A tryptophan on a β-strand, with hydrophobic strand and helix residues around it, marks the site on this target, a PemK/MazF family toxin from a type II toxin-antitoxin system of Alphaproteobacteria. The binder is a 70-residue helical minibinder. All structures and outcomes here are model predictions, and none comes from an experiment.

Target sequence: MKAYDVIAAQWDVVVLPFPYADRLAEKRRPALVVSNDAFHRATGLTWVVMITSTSQQWPGDTEITDHAACGLPVPSRIRAAKIAVIEASRIIRVAGRLGRDEIVGVRESLATILAADEPTD

Starting binder: RPLTREEIRRRFQASPQIQEALRELRRFPRNGPTEEERRQFLERLQSFSNRDLALFLEAWDLDQKGEFSF

Co-folded model of the target and the binder:
């Protein structure tokens, strides 16, 4: 594993290419790993939720209380409503690790998304 | 407000698409899927709504803990 010798664990803050589907993407964005190591080993895939620094809050955002400890340059939020599944090899690096209070908040936000009915067309 | 384990099971039982994804994951060999199997599985998951992805994630967590008889 060359560019993806990085081994990311659940609750790591990672850096990924963006948009995730674009193989030529030059922009890099932070994301939070929410799948566990058993999933990563079983599939070679990882589930991530978006981390954003925009000022607009969405329902289910979790504030990151110490962004520097997570390897982030600015105050940021975990936007659990923005879930993606990617190949684990697309992770560029681990930037840091989420704290326990933020983990609790993210787990609650994911559970709330599950409880909410999204309209289907 | 978080769903209980029982509510997760109920929604999972009503979701054939998610059930099939978990069955597919369970069938992968010990050393993981082939590249083609992984790509096909990724495409399946990418077709899910955010709610369905969240449901699958919770169901997988319960399944690996042995708390999800199905």

Each step makes substitutions in the running best and is compared with it.

Q: The binder's Pro2, in its opening loop, only grazes target Ala111. Would you keep the P2Y variant or drop it?

A: Keep it; predicted binding improves, and it becomes the running best. Tyr2 lies against target Arg107, Glu108 and Ala111, probably because its larger ring covers surface that proline cannot reach.

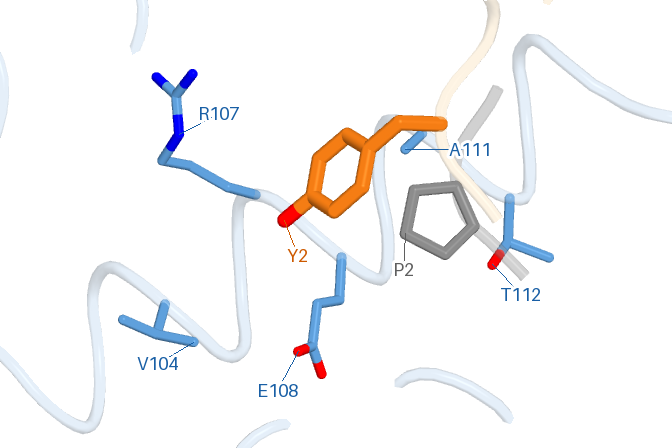
P2Y beside target Arg107, Glu108 and Ala111, with the old side chain gray, the new one orange and target residues blue. Only one of the repeated predictions is pictured each time, with dashes for its possible hydrogen bonds; some don't hold up in repeat predictions, and the text doesn't count them.

Q: The binder's loop residue Pro33 touches target Thr43, and its Leu57, in helix 4, touches target Val34, Ser35 and Trp47. After P33V and L57N, how well does it bind?

A: Probably far less well. No reliable complex emerges, and the variant is dropped. A polar amide may suit Leu57's largely hydrophobic niche poorly, but losing the rigid proline could also matter.

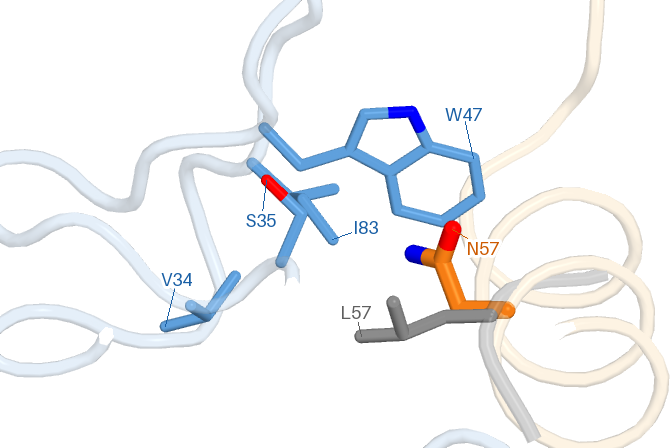
L57N with target Val34, Ser35 and Trp47.

Q: Binder Gln46, in helix 3, brushes target Val85. Binder Trp60, in helix 4, hydrogen-bonds to target Asn36 and rests on Ala38 and Phe39. Do Q46N and W60V make the association less stable?

A: Yes, it is predicted to be far less stable, with no dependable placement of the binder. Tryptophan has more contacts to lose, though this pair cannot isolate its role.

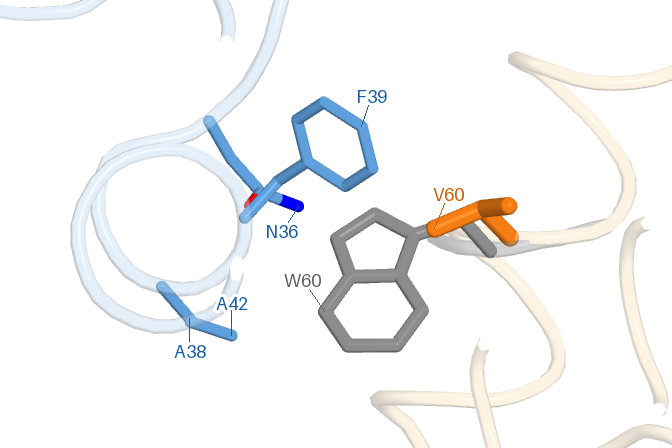
W60V with target Asn36, Ala38 and Phe39.

Q: What happens to affinity when W60A alone replaces that binder tryptophan next to target Asn36, Ala38 and Phe39?

A: Predicted affinity falls sharply, and the docking is uncertain. The design at this stage seems to rely on the indole's packing or hydrogen bond, which a methyl group cannot supply.

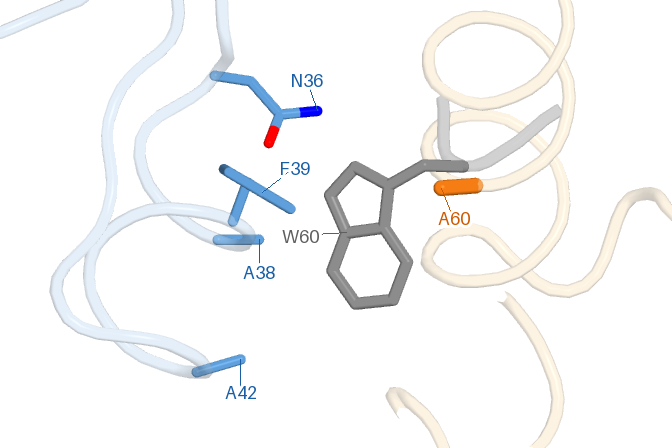
W60A with target Asn36, Ala38 and Phe39.

Q: Binder Leu25, in helix 2, sits against target Phe39 and Thr43. Would you keep L25F or drop it?

A: Drop it; predicted binding suffers badly. Phe25 touches target Ala42 and Thr43 but leaves Phe39, while binder Leu42 picks up target Ile86. The rigid ring may not fit where leucine does.

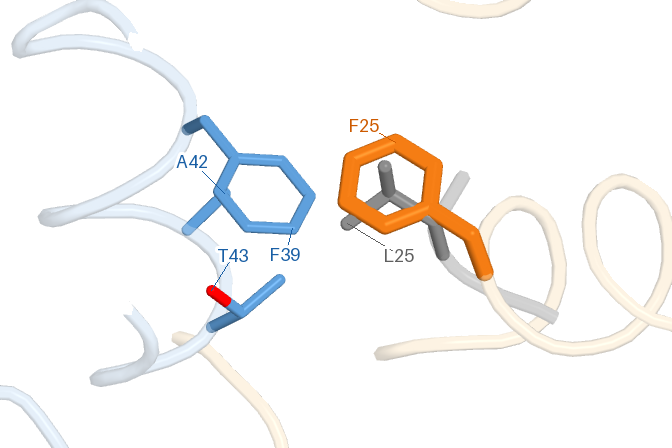
L25F with target Phe39, Ala42 and Thr43.

Q: Binder Ala54, in helix 4, touches target Leu114. After A54I, how well does the design bind?

A: Probably better than before, so A54I is carried forward. Ile54 meets target Ile83, Leu110, Ile113 and Leu114, apparently filling a hydrophobic hollow. The gain comes even though binder Leu53 loses target Ile83 and binder Glu58 loses target Leu114.

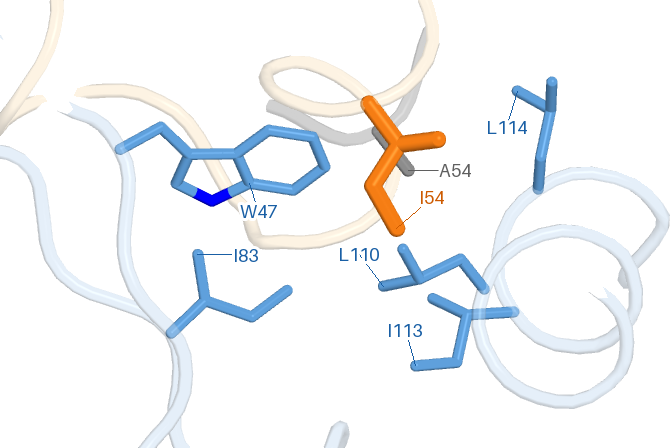
A54I among target Ile83, Leu110, Ile113 and Leu114.

Q: Binder Tyr2 covers target Arg107, Glu108 and Ala111, binder Leu45 in helix 3 touches target Val85, and Ile54 occupies its hollow. Do Y2L, L45I and I54Y destabilize the association?

A: Yes, modelled stability drops steeply. Leu2 retains only target Arg107, Ile45 adds Trp47, and Tyr54 exchanges Ile83 and Ile113 for Ala111. Tyrosine may be too bulky for the hollow, but any of the substitutions could contribute.

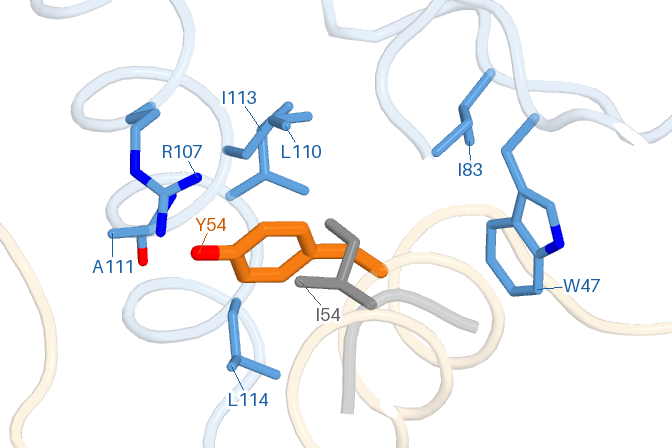
I54Y with target Ile83, Leu110, Ala111, Ile113 and Leu114.

Q: Binder Arg11, in helix 1, hydrogen-bonds to the backbone of target Leu114. In helix 4, Arg51 touches target Leu114 and Glu118 and bonds to the backbone of Ala116 and Asp117, while Asp61 bonds to target Asn36. What happens to affinity with R11F, R51M and D61S?

A: Expected affinity falls a long way, and no convincing complex forms. Removing hydrogen-bond donors and positive charge beside the target's acidic tail is a plausible cause, as is shortening Asp61.

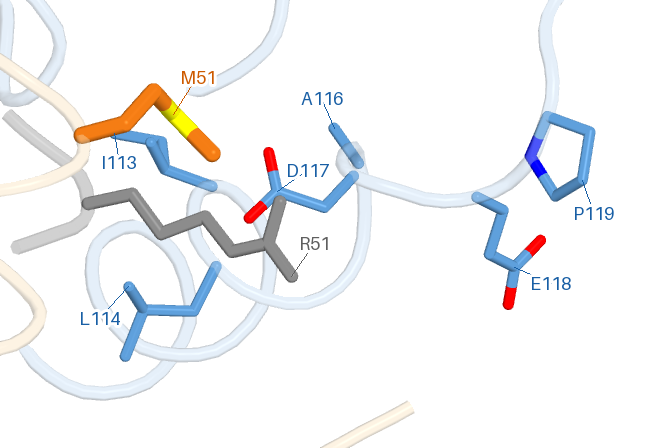
R51M with target Leu114, Ala116, Asp117 and Glu118.

Q: Binder Phe28, in a loop, touches target Thr43. In helix 3, Leu42 rests on target Leu45 and Val85, and Gln46 bonds to Val85's backbone. Would you keep F28Y, L42E and Q46H?

A: Drop them; predicted binding is much worse. Tyr28 only skims target Ala42, and His46 preserves the backbone bond. Glu42 loses Val85 and sits near target Glu87, so charge repulsion is a likely contributor.

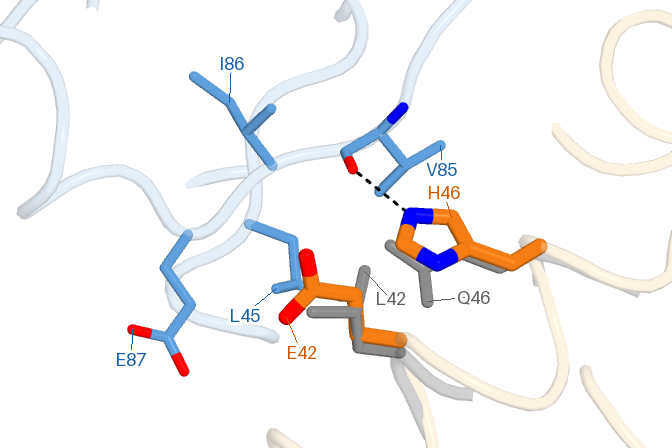
L42E and Q46H with target Leu45, Val85 and Glu87.

Q: Binder Arg51 reaches along the target from Leu114 to Glu118, and binder Gln64, in helix 4, touches target Ala38. After R51S and Q64Y, how well does the design bind?

A: Probably less well, so neither is retained. Tyr64 still touches Ala38. Ser51 contacts Leu114 and bonds to Asp117, but binder Asp52 now lies near that same acidic residue, and binder Ile54 and Leu55 lose some packing. Arginine's charge may have offset the repulsion.

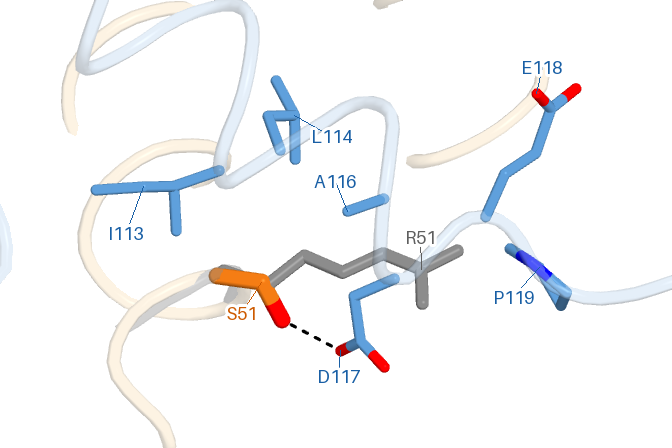
R51S with target Leu114, Asp117 and Glu118.

Q: In helix 4, binder Asn50 bonds to the backbone of target Ala81 and touches Ile83, while binder Leu53 lies on target Trp47 and Val85. Do N50L and L53K make the association less stable?

A: No, it is predicted to become more stable, and both join the running best. Leu50 contacts target Ala81 and Ile113, and Lys53 lies along Trp47 and Ile83. Leucine may extend the hydrophobic contact, while lysine's carbon chain can pack with its charge exposed. The pair succeeds although binder Ile54 loses target Ile83, Trp60 loses Ala42, and Asp61 loses its bond to Asn36.

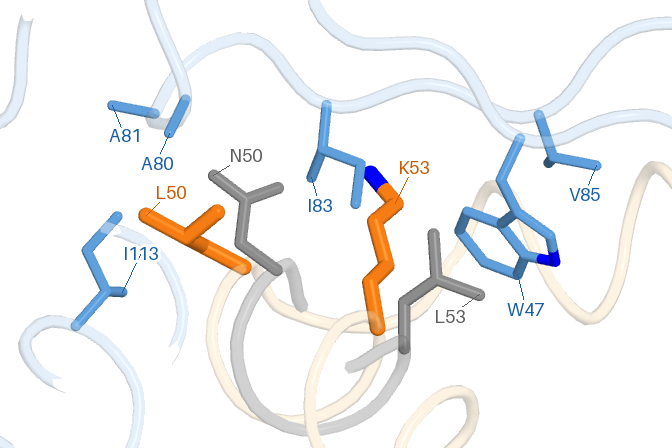
N50L and L53K with target Trp47, Ala81, Ile83 and Ile113.

Q: Binder Leu50 touches target Ala81 and Ile113, and binder Leu57 touches target Trp47. What happens to affinity when L50R and L57K are introduced?

A: Computed affinity plunges, leaving no trustworthy binding mode. Both put charge against nonpolar surface, which is probably costly, though their separate effects are unknown.

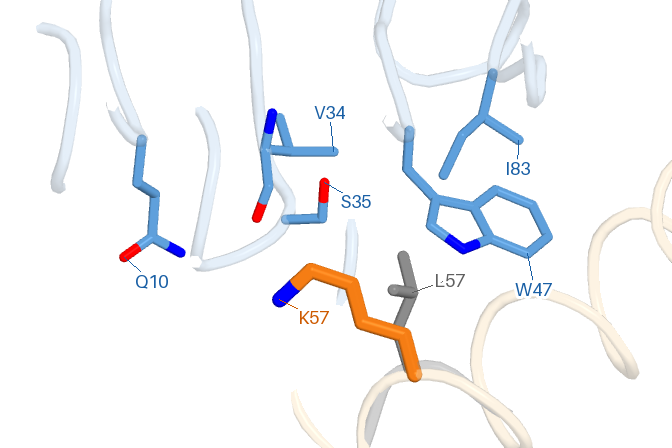
L57K with target Val34, Ser35 and Trp47.

Q: Binder Arg1 grazes target Ala111, Thr112 and Ala115. Binder Arg11 bonds to target Leu114's backbone and pairs with Glu118, and Trp60 still meets target Asn36, Ala38 and Phe39. Would you keep R1G, R11K and W60S?

A: Keep them; predicted binding improves, giving a new running best. Gly1 and Ser60 make no lasting target contact, while Lys11 touches Leu114 and forms a salt bridge with Asp117. Binder Leu42, Ile54 and Leu57 gain target Glu87, Ile83 and Val34 respectively, and Tyr2 loses Ala111. The contacts do not explain why Trp60 can go now when W60A failed; the intervening or accompanying substitutions may compensate.

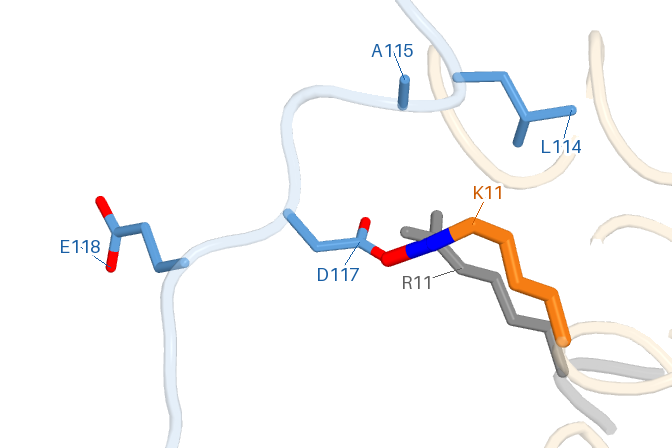
R11K with target Leu114, Asp117 and Glu118.

Q: Binder Arg38, in helix 3, bonds to the backbone of target Thr43 and lies over Gly44 and Leu45. After R38N, how well does the design bind?

A: Probably far less well, as the model finds no secure way to dock it. Asparagine may be too short to reach that backbone.

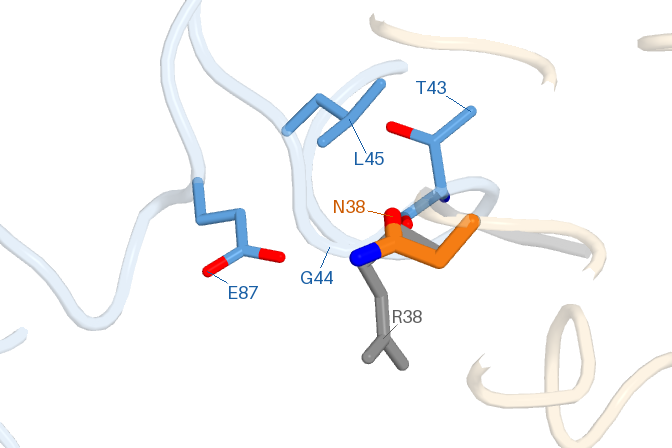
R38N with target Thr43, Gly44 and Leu45.

Q: Binder Ile54 contacts target Ile83, Leu110, Ile113 and Leu114. Does I54V make the association less stable?

A: No, predicted stability is about the same, and isoleucine stays. Val54 loses only Leu114, suggesting that a slightly smaller branched side chain fills enough of the hollow.

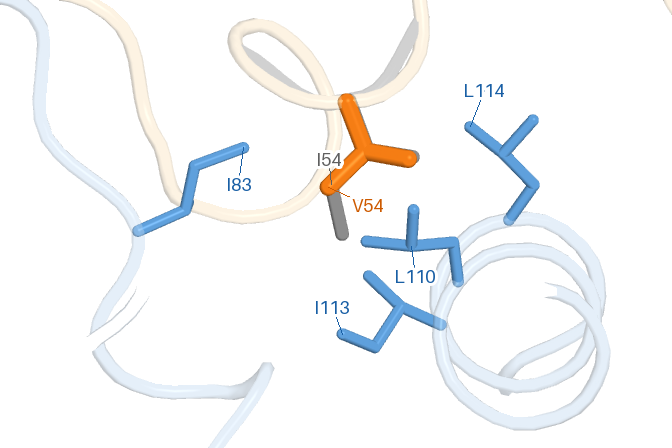
I54V among target Ile83, Leu110, Ile113 and Leu114.

Q: Binder Arg38 still meets target Thr43, Gly44 and Leu45. What happens to affinity with R38Q?

A: Predicted affinity holds steady, and arginine stays. Gln38 preserves the Thr43 backbone bond and the Leu45 contact, although binder Leu42 loses target Glu87. Since glutamine is one carbon longer than asparagine, reach appears to matter more than charge here.

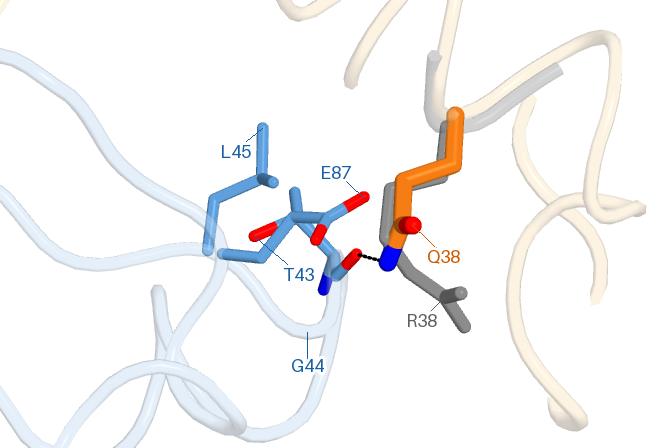
R38Q with target Thr43, Gly44 and Leu45.

Q: Binder Lys53 lies on target Trp47 and Ile83, and binder Gln64 bonds to target Asn36 and touches Ala38. Would you keep K53P and Q64R?

A: Drop them; predicted binding suffers severely, with no credible complex. Proline probably distorts helix 4, and arginine might also disturb the Asn36 bond.

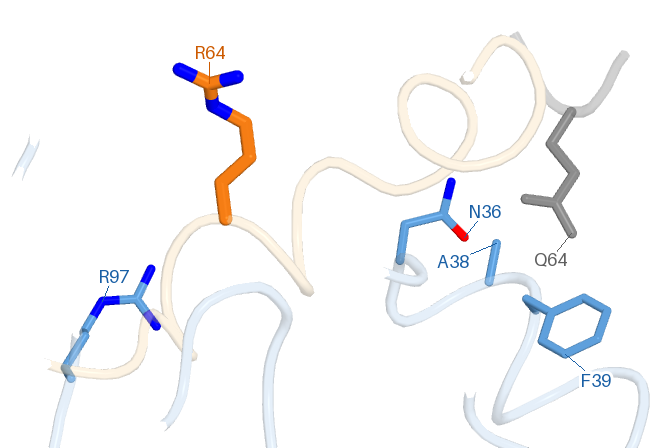
Q64R with target Asn36, Ala38 and Phe39.

The best design overall carries R1G, P2Y, R11K, N50L, L53K, A54I and W60S. It is predicted to bind far better than the starting binder, with a confidently modelled interface.

Final binder: GYLTREEIRRKFQASPQIQEALRELRRFPRNGPTEEERRQFLERLQSFSLRDKILFLEASDLDQKGEFSF

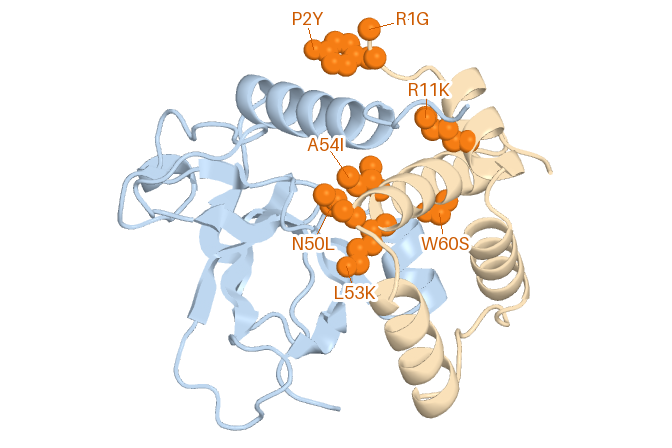
The final complex, with the target pale blue, the binder pale orange and side chains that differ from the start as orange spheres.

On this target, the predictions favor an intact helix 4 with a hydrophobic face. That means isoleucine or valine at binder position 54 against target Ile83, Leu110 and Ile113, leucine at 50 near Ala81, and Phe56, Leu57 and the carbon chain of Lys53 around Trp47. Binder Leu42 and Leu45 cover target Val85, leucine is preferred to phenylalanine at 25 beside Phe39, and tyrosine is preferred to proline at 2 near Glu108.

At the edges, they favor a long hydrogen-bond donor, arginine or glutamine, at binder position 38 for the backbone of target Thr43. The best design also has basic residues at 11 and 51, toward the acidic tail, and Asp61 and Gln64 bonding to target Asn36. Whether Trp60 is needed depends on the rest of the design.

The predictions disfavor asparagine at binder position 38. On the weaker evidence of combined substitutions, they also argue against polar or charged residues at 57, arginine at 50, tyrosine at 54, proline within helix 4, and acidic residues beside target Glu87 or Asp117.